Substitutions in a minibinder against a discoidin domain-containing protein

The target is a discoidin domain-containing protein from Streptomycetaceae.

Target sequence: MAQGRPATASGTSQTYGPGNAVDGDANSYWESTNNAFPQWIQVDLGCSRSLSKAVLKLPPATAWAARTQTLTVQGSTDGTTFTTLVNSAGYTFDPATGNTATINLPATPTRYLRLNVTGNTGWPAAQLSEFQVFGA

Starting binder sequence: EEEEEEEEEEEELEALKEIITALQNSVQAMRDAAWKMDLYLEKLEKASPSNKKLIKLLKAFVERMFKNLEEFQQALQNIKQEVKRELEELRQ

Here is the predicted structure of the unmutated complex.
């Protein structure tokens, strides 16, 4: 649902823009403005949809050592008023399991899906190479 | 005198913050280079079977460098947070 959709973010480090999270290339990644948590990324799904899960990835290479990003999942139907869909939790990205984290989502109708990141144990910024979204 | 000592300490702490930020910028630039090189070496490994062993050795070094640079960045961030706590304490 998210691949190829418009993605925006609170900030970008160098050339690591939010489009890298929706381009289908697990080796390209978005990196937020460094040392400036909280940071967010969001995708406009085009219309309000019932969702089931999000799958988040970082590059699968072993160089990307295991790290935990702490984040809240937020949703909106109008792009301005966001509600919490999943409370703040730590999500571990580990190359041993493909640097992939899965988040179950409530069936709440959602057009704009936002990740609000407050921490990362591996780098002082939010990082995301794929932001996949699945319908109910 | 006590006031002058506190102003001097505050200026020193602010200077340390700036030094740490400059180091963090350098670490970030080196990390970017290491990742780009790792991707390039992976492509080269697939295209060059006769040099595969040498390319794997260099790739392992670059991946270790990437990991070390991430560790350095976290260490610098921790030191920066200590400086921020000292400034906060001084300004209260």
């Amino acid at each position: 649902m998210a691949q190829g959709r418009p993605a925006t973010a609170s900030g970008t480090s160098q050339t690591y823009g939010p489009g890298n999270a929706v381009d289908g290339d697990a080796n390209s990644y978005w990196e937020s403005t460094n040392n400036a948590f909280p940071q967010w990324i969001q995708v406009d799904l085009g219309c309000s949809r019932s969702l089931s899960k999000a799958v988040l990835k970082l590059p699968p290479a072993t160089a990307w050592a295991a790290r935990t990003q702490t984040l809240t999942v937020q949703g909106s139907t109008d792009g301005t008023t966001f509600t919490t869909l999943v409370n703040s939790a730590g999500y571990t990205f580990d190359p041993a399991t493909g640097n992939t984290a899965t988040i179950n989502l409530p069936a709440t109708p959602t057009r704009y899906l936002r990740l609000n990141v407050t921490g990362n144990t591996g780098w002082p910024a939010a990082q995301l190479s794929e932001f996949q979204v699945f319908g109910a | 005198e006590e006031e002058e000592e506190e102003e001097e300490e505050e200026e020193e702490l602010e200077a340390l913050k700036e030094i740490i930020t400059a180091l963090q910028n350098s670490v970030q630039a080196m990390r970017d280079a290491a990742w780009k090189m790792d991707l390039y070496l992976e492509k080269l490994e697939k295209a060059s079977p006769s040099n595969k062993k040498l390319i794997k050795l260099l790739k392992a070094f670059v991946e270790r460098m990437f990991k070390n640079l991430e560790e350095f960045q976290q260490a610098l961030q921790n030191i920066k947070q200590e400086v921020k706590r000292e400034l906060e304490e001084l300004r209260q």

All structures and changes in binding described here come from computational prediction, and none has been measured experimentally.

The first candidate carries Lys67Arg in helix 2 of the binder, and its predicted binding is essentially that of the starting design. Lysine hydrogen-bonds to the backbone of target Thr62 and lies against Ala63 and Ala65, whereas arginine keeps the charge but only the Ala63 contact. The lost contacts therefore seem dispensable. The starting design remains the template, the best design so far, on which each candidate is built.

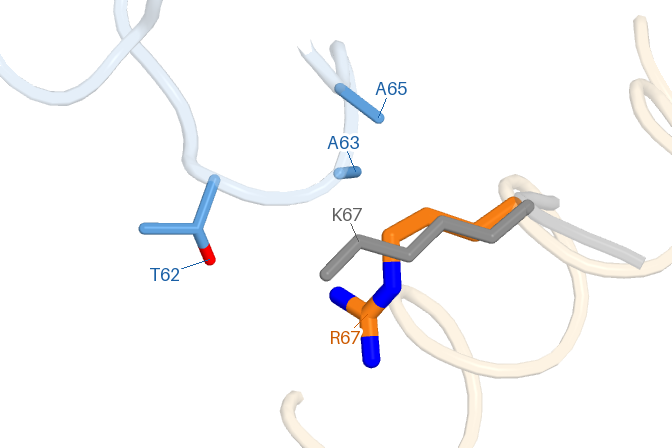
Binder substitution Lys67Arg, with the old side chain in gray, the new one in orange, and target Thr62, Ala63 and Ala65 in blue. Here and below, any dashes link polar atoms that lie close in one sampled model; the text follows the consensus of the predictions, so the two can differ.

Leu69Phe, also in helix 2, has a neutral predicted effect. Both side chains only graze target Trp123, so the larger aromatic ring finds no additional packing. Leucine is kept.

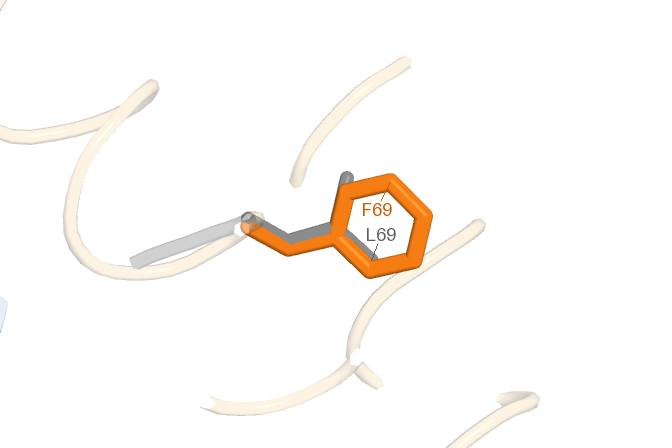
Binder substitution Leu69Phe, with no target residue near enough to be drawn.

With Gln28Leu in helix 1, the candidate is expected to be a stronger binder and becomes the template. Glutamine hydrogen-bonds to target Ser13 and rests on Trp123; leucine gives up these contacts, and a backbone hydrogen bond links it to target Gln14. Elsewhere, binder Glu63 and Gln77 settle against target Thr62 and Asn35, respectively. The benefit may reflect a small adjustment across the interface, since the local contacts do not clearly explain it.

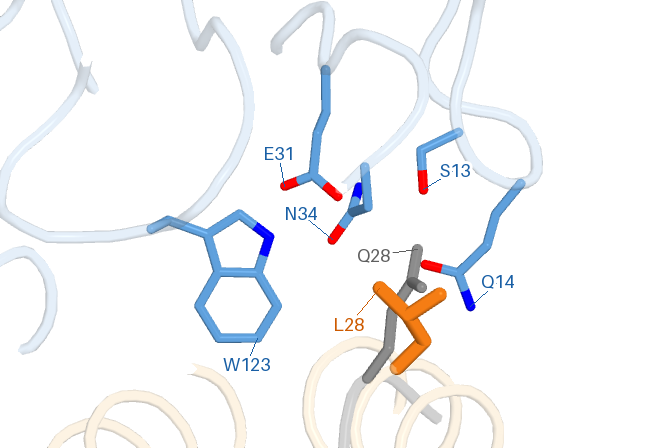
Binder substitution Gln28Leu with target Ser13, Gln14, Glu31, Asn34 and Trp123.

The next candidate combines Trp35Lys and Leu39Gln in helix 1 with Glu63Lys in helix 2, and the predicted effect is strongly negative. No reliable binding arrangement emerges. In the template, binder Trp35 hydrogen-bonds to the backbone of target Asn27 and nestles among Asn27, Tyr29, Pro59, Ala61 and Trp64. Binder Leu39 also meets target Asn27, while binder Glu63 engages target Thr62 and Ala63. A charged lysine is probably a poor replacement for the indole on this largely nonpolar patch, but the three effects cannot be separated. None of the substitutions is kept.

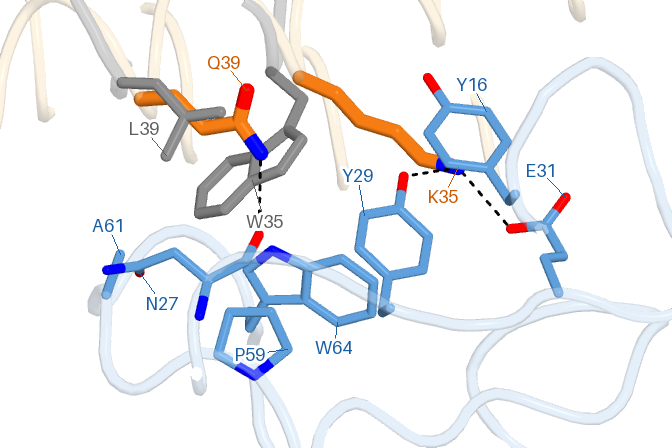
Binder substitutions Trp35Lys and Leu39Gln with target residues including Asn27, Tyr29, Pro59 and Trp64.

Leu23Ile in helix 1 is expected to give a weaker binder and is set aside. Neither residue makes lasting contact with the target. Binder Lys67 gains a hydrogen bond to the backbone of target Thr62, while binder Glu63 loses its packing there. Beta-branched isoleucine generally suits a helix less well than leucine, which may matter, but the contacts offer no clear cause.

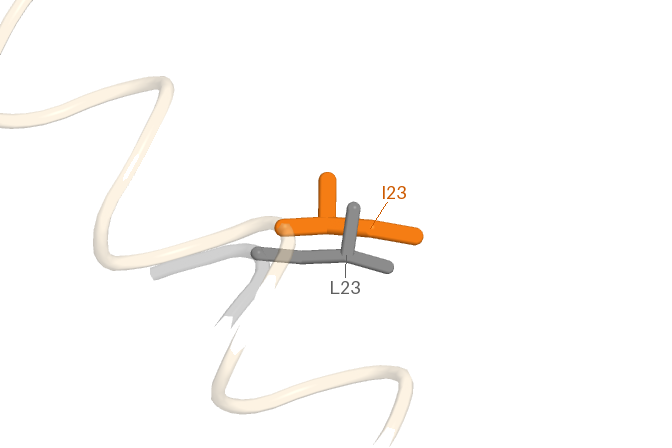
Binder substitution Leu23Ile, with no target residue within drawing range.

For Gln24Ser and Leu28His in helix 1 together with Gln77His in helix 2, the predicted effect is large and negative. The binder docks differently. Its residue 24 no longer brushes target Asn35, His28 trades target Gln14 for packing on Trp64 and a hydrogen bond to Arg67, and His77 leaves target Asn35 for Thr15. These contacts belong to another binding arrangement and do not identify which substitution is responsible. The template is unchanged.

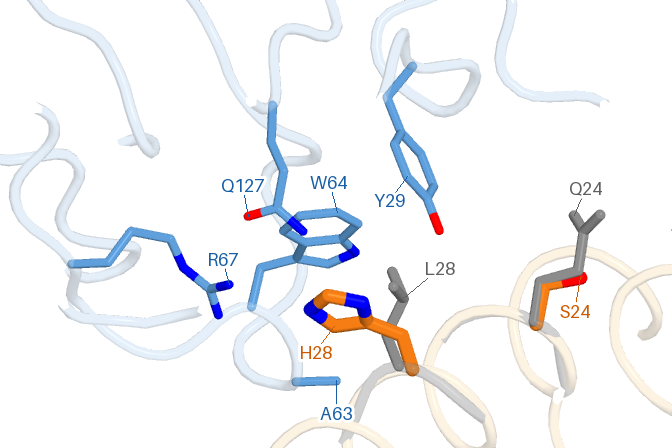
Binder substitutions Leu28His and Gln24Ser, with the old binder overlaid on the new pose, beside target Tyr29, Ala63, Trp64, Arg67 and Gln127.

A candidate with Leu39His alone is expected to be a much weaker binder. Leucine lies against target Asn27, whereas histidine holds no persistent contact, and binder Glu63 also stops packing against target Thr62. The size of the effect suggests that an aliphatic side chain here, one helical turn from binder Trp35, matters more than its modest contact implies. Leu39 stays.

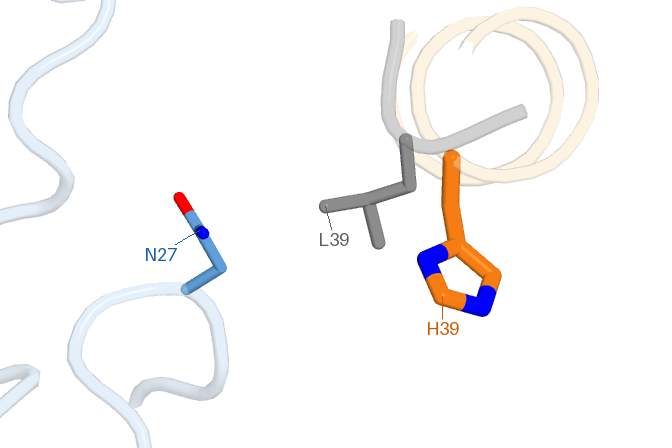
Binder substitution Leu39His beside target Asn27.

Arg31Asp in helix 1 has a strongly negative predicted effect and is discarded. Binder Arg31 forms a salt bridge with target Glu31 and leans on target Trp123; with aspartate, the binder cannot be placed with confidence. The substitution shortens the side chain and reverses its charge, plausibly turning attraction to the target carboxylate into repulsion.

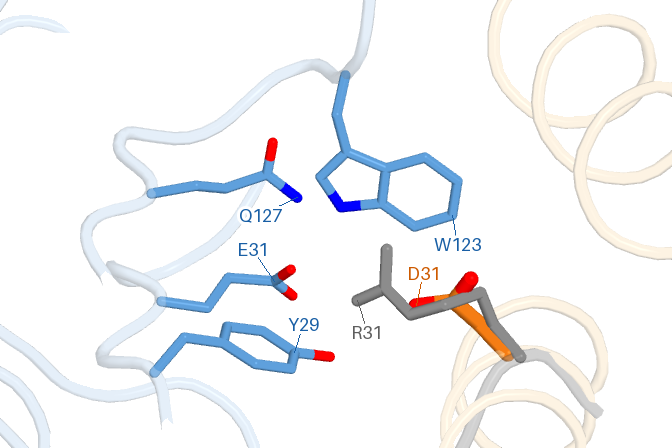
Binder substitution Arg31Asp, overlaid on the template's pose, with target Tyr29, Glu31, Trp123 and Gln127.

At the same position, Arg31His is expected to yield a weaker binder than the template, though the loss is smaller than with aspartate. Histidine preserves the packing against target Trp123 but not the salt bridge to target Glu31. Together, the two candidates suggest that packing alone is insufficient and that this site favors a long, positively charged side chain. Arginine is retained.

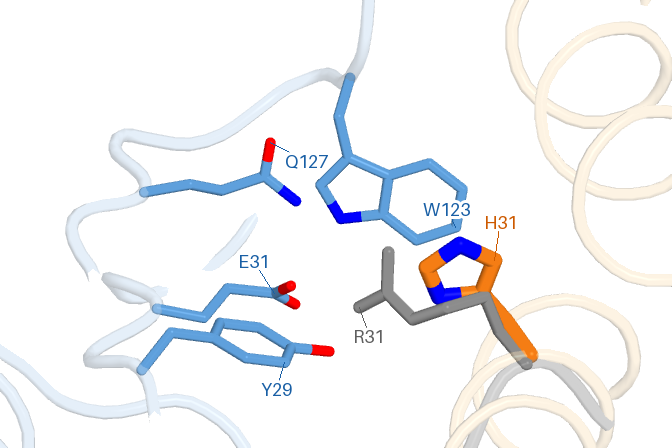
Binder substitution Arg31His with target Tyr29, Glu31, Trp123 and Gln127.

For Gln74Met in helix 2, the predicted effect is positive, and this candidate becomes the template. Glutamine has no stable partner on the target, whereas methionine lies across target Thr121, Gly122 and Trp123. A flexible, nonpolar side chain can conform to such a loop, which probably accounts for the gain. Binder Arg31 also acquires a hydrogen bond to target Tyr29, although it approaches the like charge of target Arg67. Binder Glu63 loses its contacts with target Thr62, and binder Gln77 its packing against target Asn35.

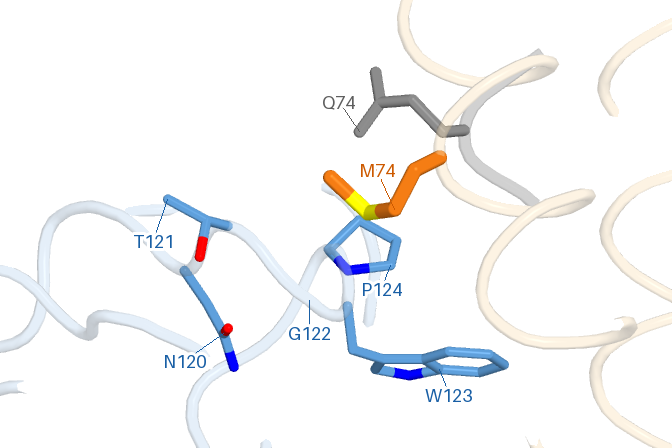
Binder substitution Gln74Met with target Asn120, Thr121, Gly122, Trp123 and Pro124.

Combining Leu28Gln in helix 1 with Lys67Arg and Gln81Met in helix 2 leaves predicted binding about the same. Binder Leu28 now rests on target Gln14; the restored glutamine instead hydrogen-bonds to target Ser13 and Glu31 and meets Trp123. The binder's new Arg67 exchanges the backbone hydrogen bond at target Thr62 for contact with Ala65, and binder position 81 has no regular partner before or after. Gains and losses may offset each other, and the template stands.

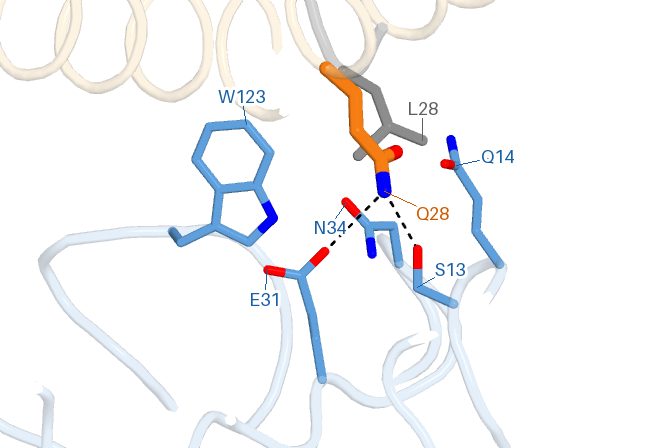
Binder substitution Leu28Gln with target Ser13, Gln14, Glu31, Asn34 and Trp123.

The candidate bearing Leu39Asn in helix 1 and Glu70His and Gln77Tyr in helix 2 is expected to be a far weaker binder and is not carried forward. No dependable complex is predicted. The substitutions remove the leucine that meets target Asn27 and the glutamate that pairs with target Arg67 and lies on Trp123, while the replaced glutamine only skims target Asn35 and Pro124. Losing leucine could be costly, as with Leu39His, and so could losing the salt bridge, but no substitution is isolated here.

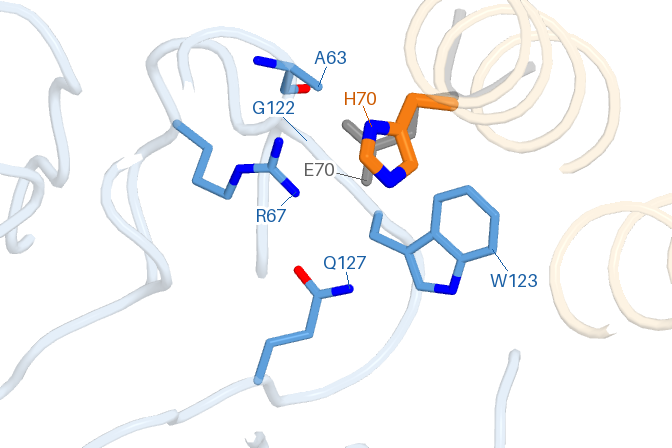
Binder substitution Glu70His with target Ala63, Arg67, Gly122, Trp123 and Gln127.

Leu28Gln on its own is neutral in the prediction, so the template keeps leucine. Glutamine again replaces packing at target Gln14 with hydrogen bonds to Ser13 and Glu31 and contact with Trp123. Binder Gln77 gains a hydrogen bond to target Asn35, while binder Arg31 loses its bond to target Tyr29 and binder Asp32 its packing on target Gln14. Leucine's earlier advantage is not evident with Met74 present, suggesting that the preference at position 28 depends on the surrounding sequence.

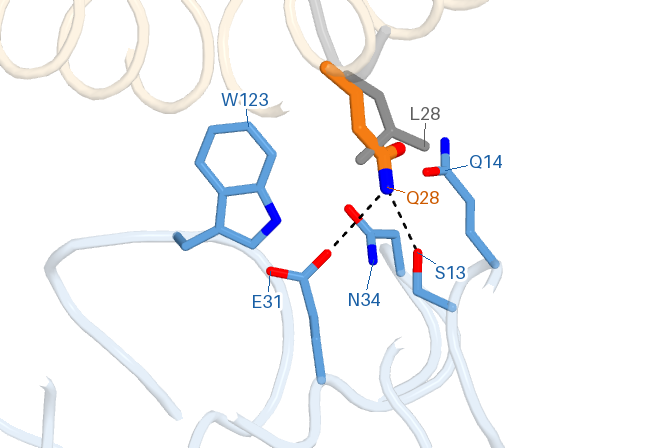
Binder substitution Leu28Gln beside target Ser13, Gln14, Glu31, Asn34 and Trp123.

Lys67Arg, applied alone to the current template, makes no appreciable difference to predicted binding and is not adopted. Contact with target Ala63 persists, and the hydrogen bond to the backbone of target Thr62 disappears. As in the first candidate, that bond appears to contribute little.

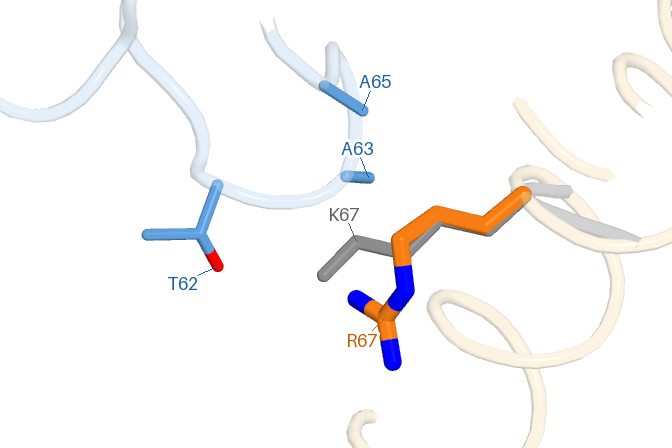
Binder substitution Lys67Arg beside target Thr62, Ala63 and Ala65.

With Lys80Tyr in helix 2, the candidate is expected to bind about as well as the template. Lysine makes no sustained contact, and tyrosine only just reaches target Asn35, probably too lightly to help. Binder Leu28 shifts from target Gln14 to Asn34, and binder Glu63 recovers its contacts with target Thr62, without net benefit. Lys80 remains.

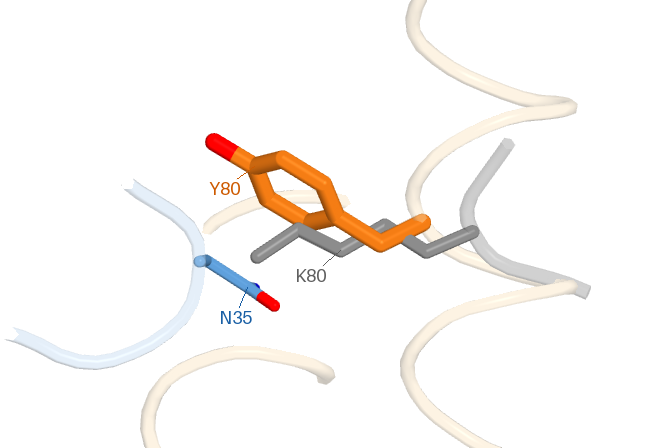
Binder substitution Lys80Tyr beside target Asn35.

Another candidate joins Leu28Gln in helix 1 to Phe66Met and Gln77Tyr in helix 2; it is expected to be a stronger binder and becomes the template. Tyr77 sits against target Asn35 and Pro124, which glutamine scarcely reached, and Met66 keeps phenylalanine's contacts with target Ala63 and Trp64. Gln28 again engages target Ser13, Glu31 and Trp123, and binder Gln24 and Asp32 gain hydrogen bonds to target Asn35 and Gln14, respectively. Because Leu28Gln alone is neutral, the gain presumably involves one or both of the other substitutions. Aromatic rings often pack well against proline, but the contribution of Tyr77 is not isolated.

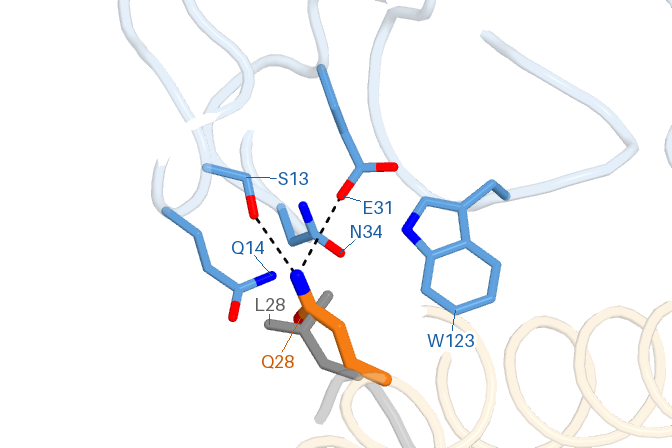
Binder substitution Leu28Gln among target Ser13, Gln14, Glu31, Asn34 and Trp123.

Glu8Pro, near the beginning of helix 1, has a neutral predicted effect and is not retained. Neither residue engages the target consistently. Proline usually disrupts helices, so its tolerance here probably reflects its distance along the helix from the binding residues.

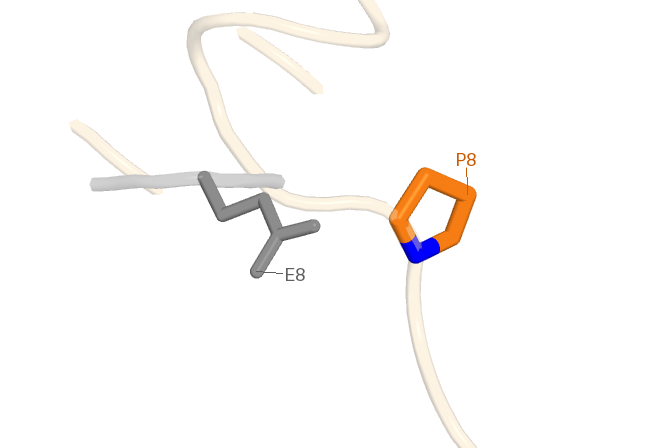
Binder substitution Glu8Pro, with the old binder overlaid on the new pose and no target residue close enough to show.

The best design overall differs from the start by Phe66Met, Gln74Met and Gln77Tyr, position 28 having returned to glutamine. It is expected to be a much stronger binder than the starting design, and its interface is predicted with confidence.

Final binder sequence: EEEEEEEEEEEELEALKEIITALQNSVQAMRDAAWKMDLYLEKLEKASPSNKKLIKLLKAFVERMMKNLEEFQMALYNIKQEVKRELEELRQ

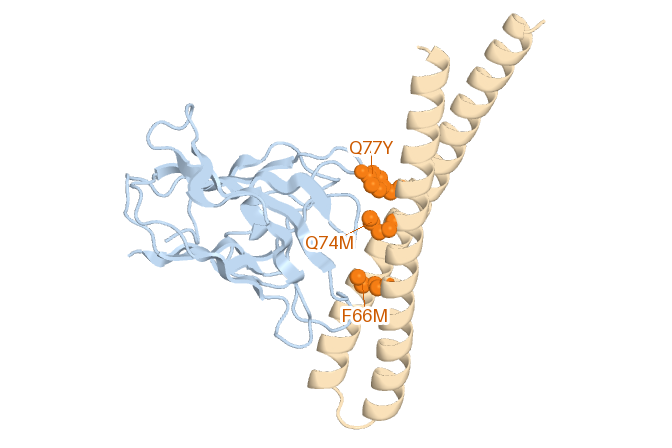
The whole final complex, with the target in pale blue, the binder in pale orange, and the side chains of binder Met66, Met74 and Tyr77 as orange spheres.

The predictions favor a binder whose two helices cover the target's loops, particularly around target Trp64 and Trp123. On helix 1, single substitutions support a long, cationic Arg31 opposite target Glu31 and an aliphatic Leu39 against target Asn27. The large aromatic Trp35 covers target Pro59, Ala61 and Trp64, and on helix 2 the acidic Glu70 pairs with target Arg67; both appear worth preserving, although they are altered only in combinations. Polar binder residues Gln24, Gln28 and Asp32 supply hydrogen bonds, with leucine also acceptable at position 28.

On helix 2, the predictions favor a flexible, nonpolar Met74 against the target loop from Thr121 to Pro124. Met66 against target Ala63 and Trp64 and the aromatic Tyr77 against target Asn35 and Pro124 are supported only jointly. Binder position 67 accepts lysine or arginine, and the substitutions tried at positions 8, 69, 80 and 81 bring no evident benefit. In the binder, the predictions disfavor aspartate or histidine at position 31, histidine at 39, combinations that remove Trp35 or Glu70 along with Leu39, and isoleucine at 23, even though that position has no lasting contact with the target.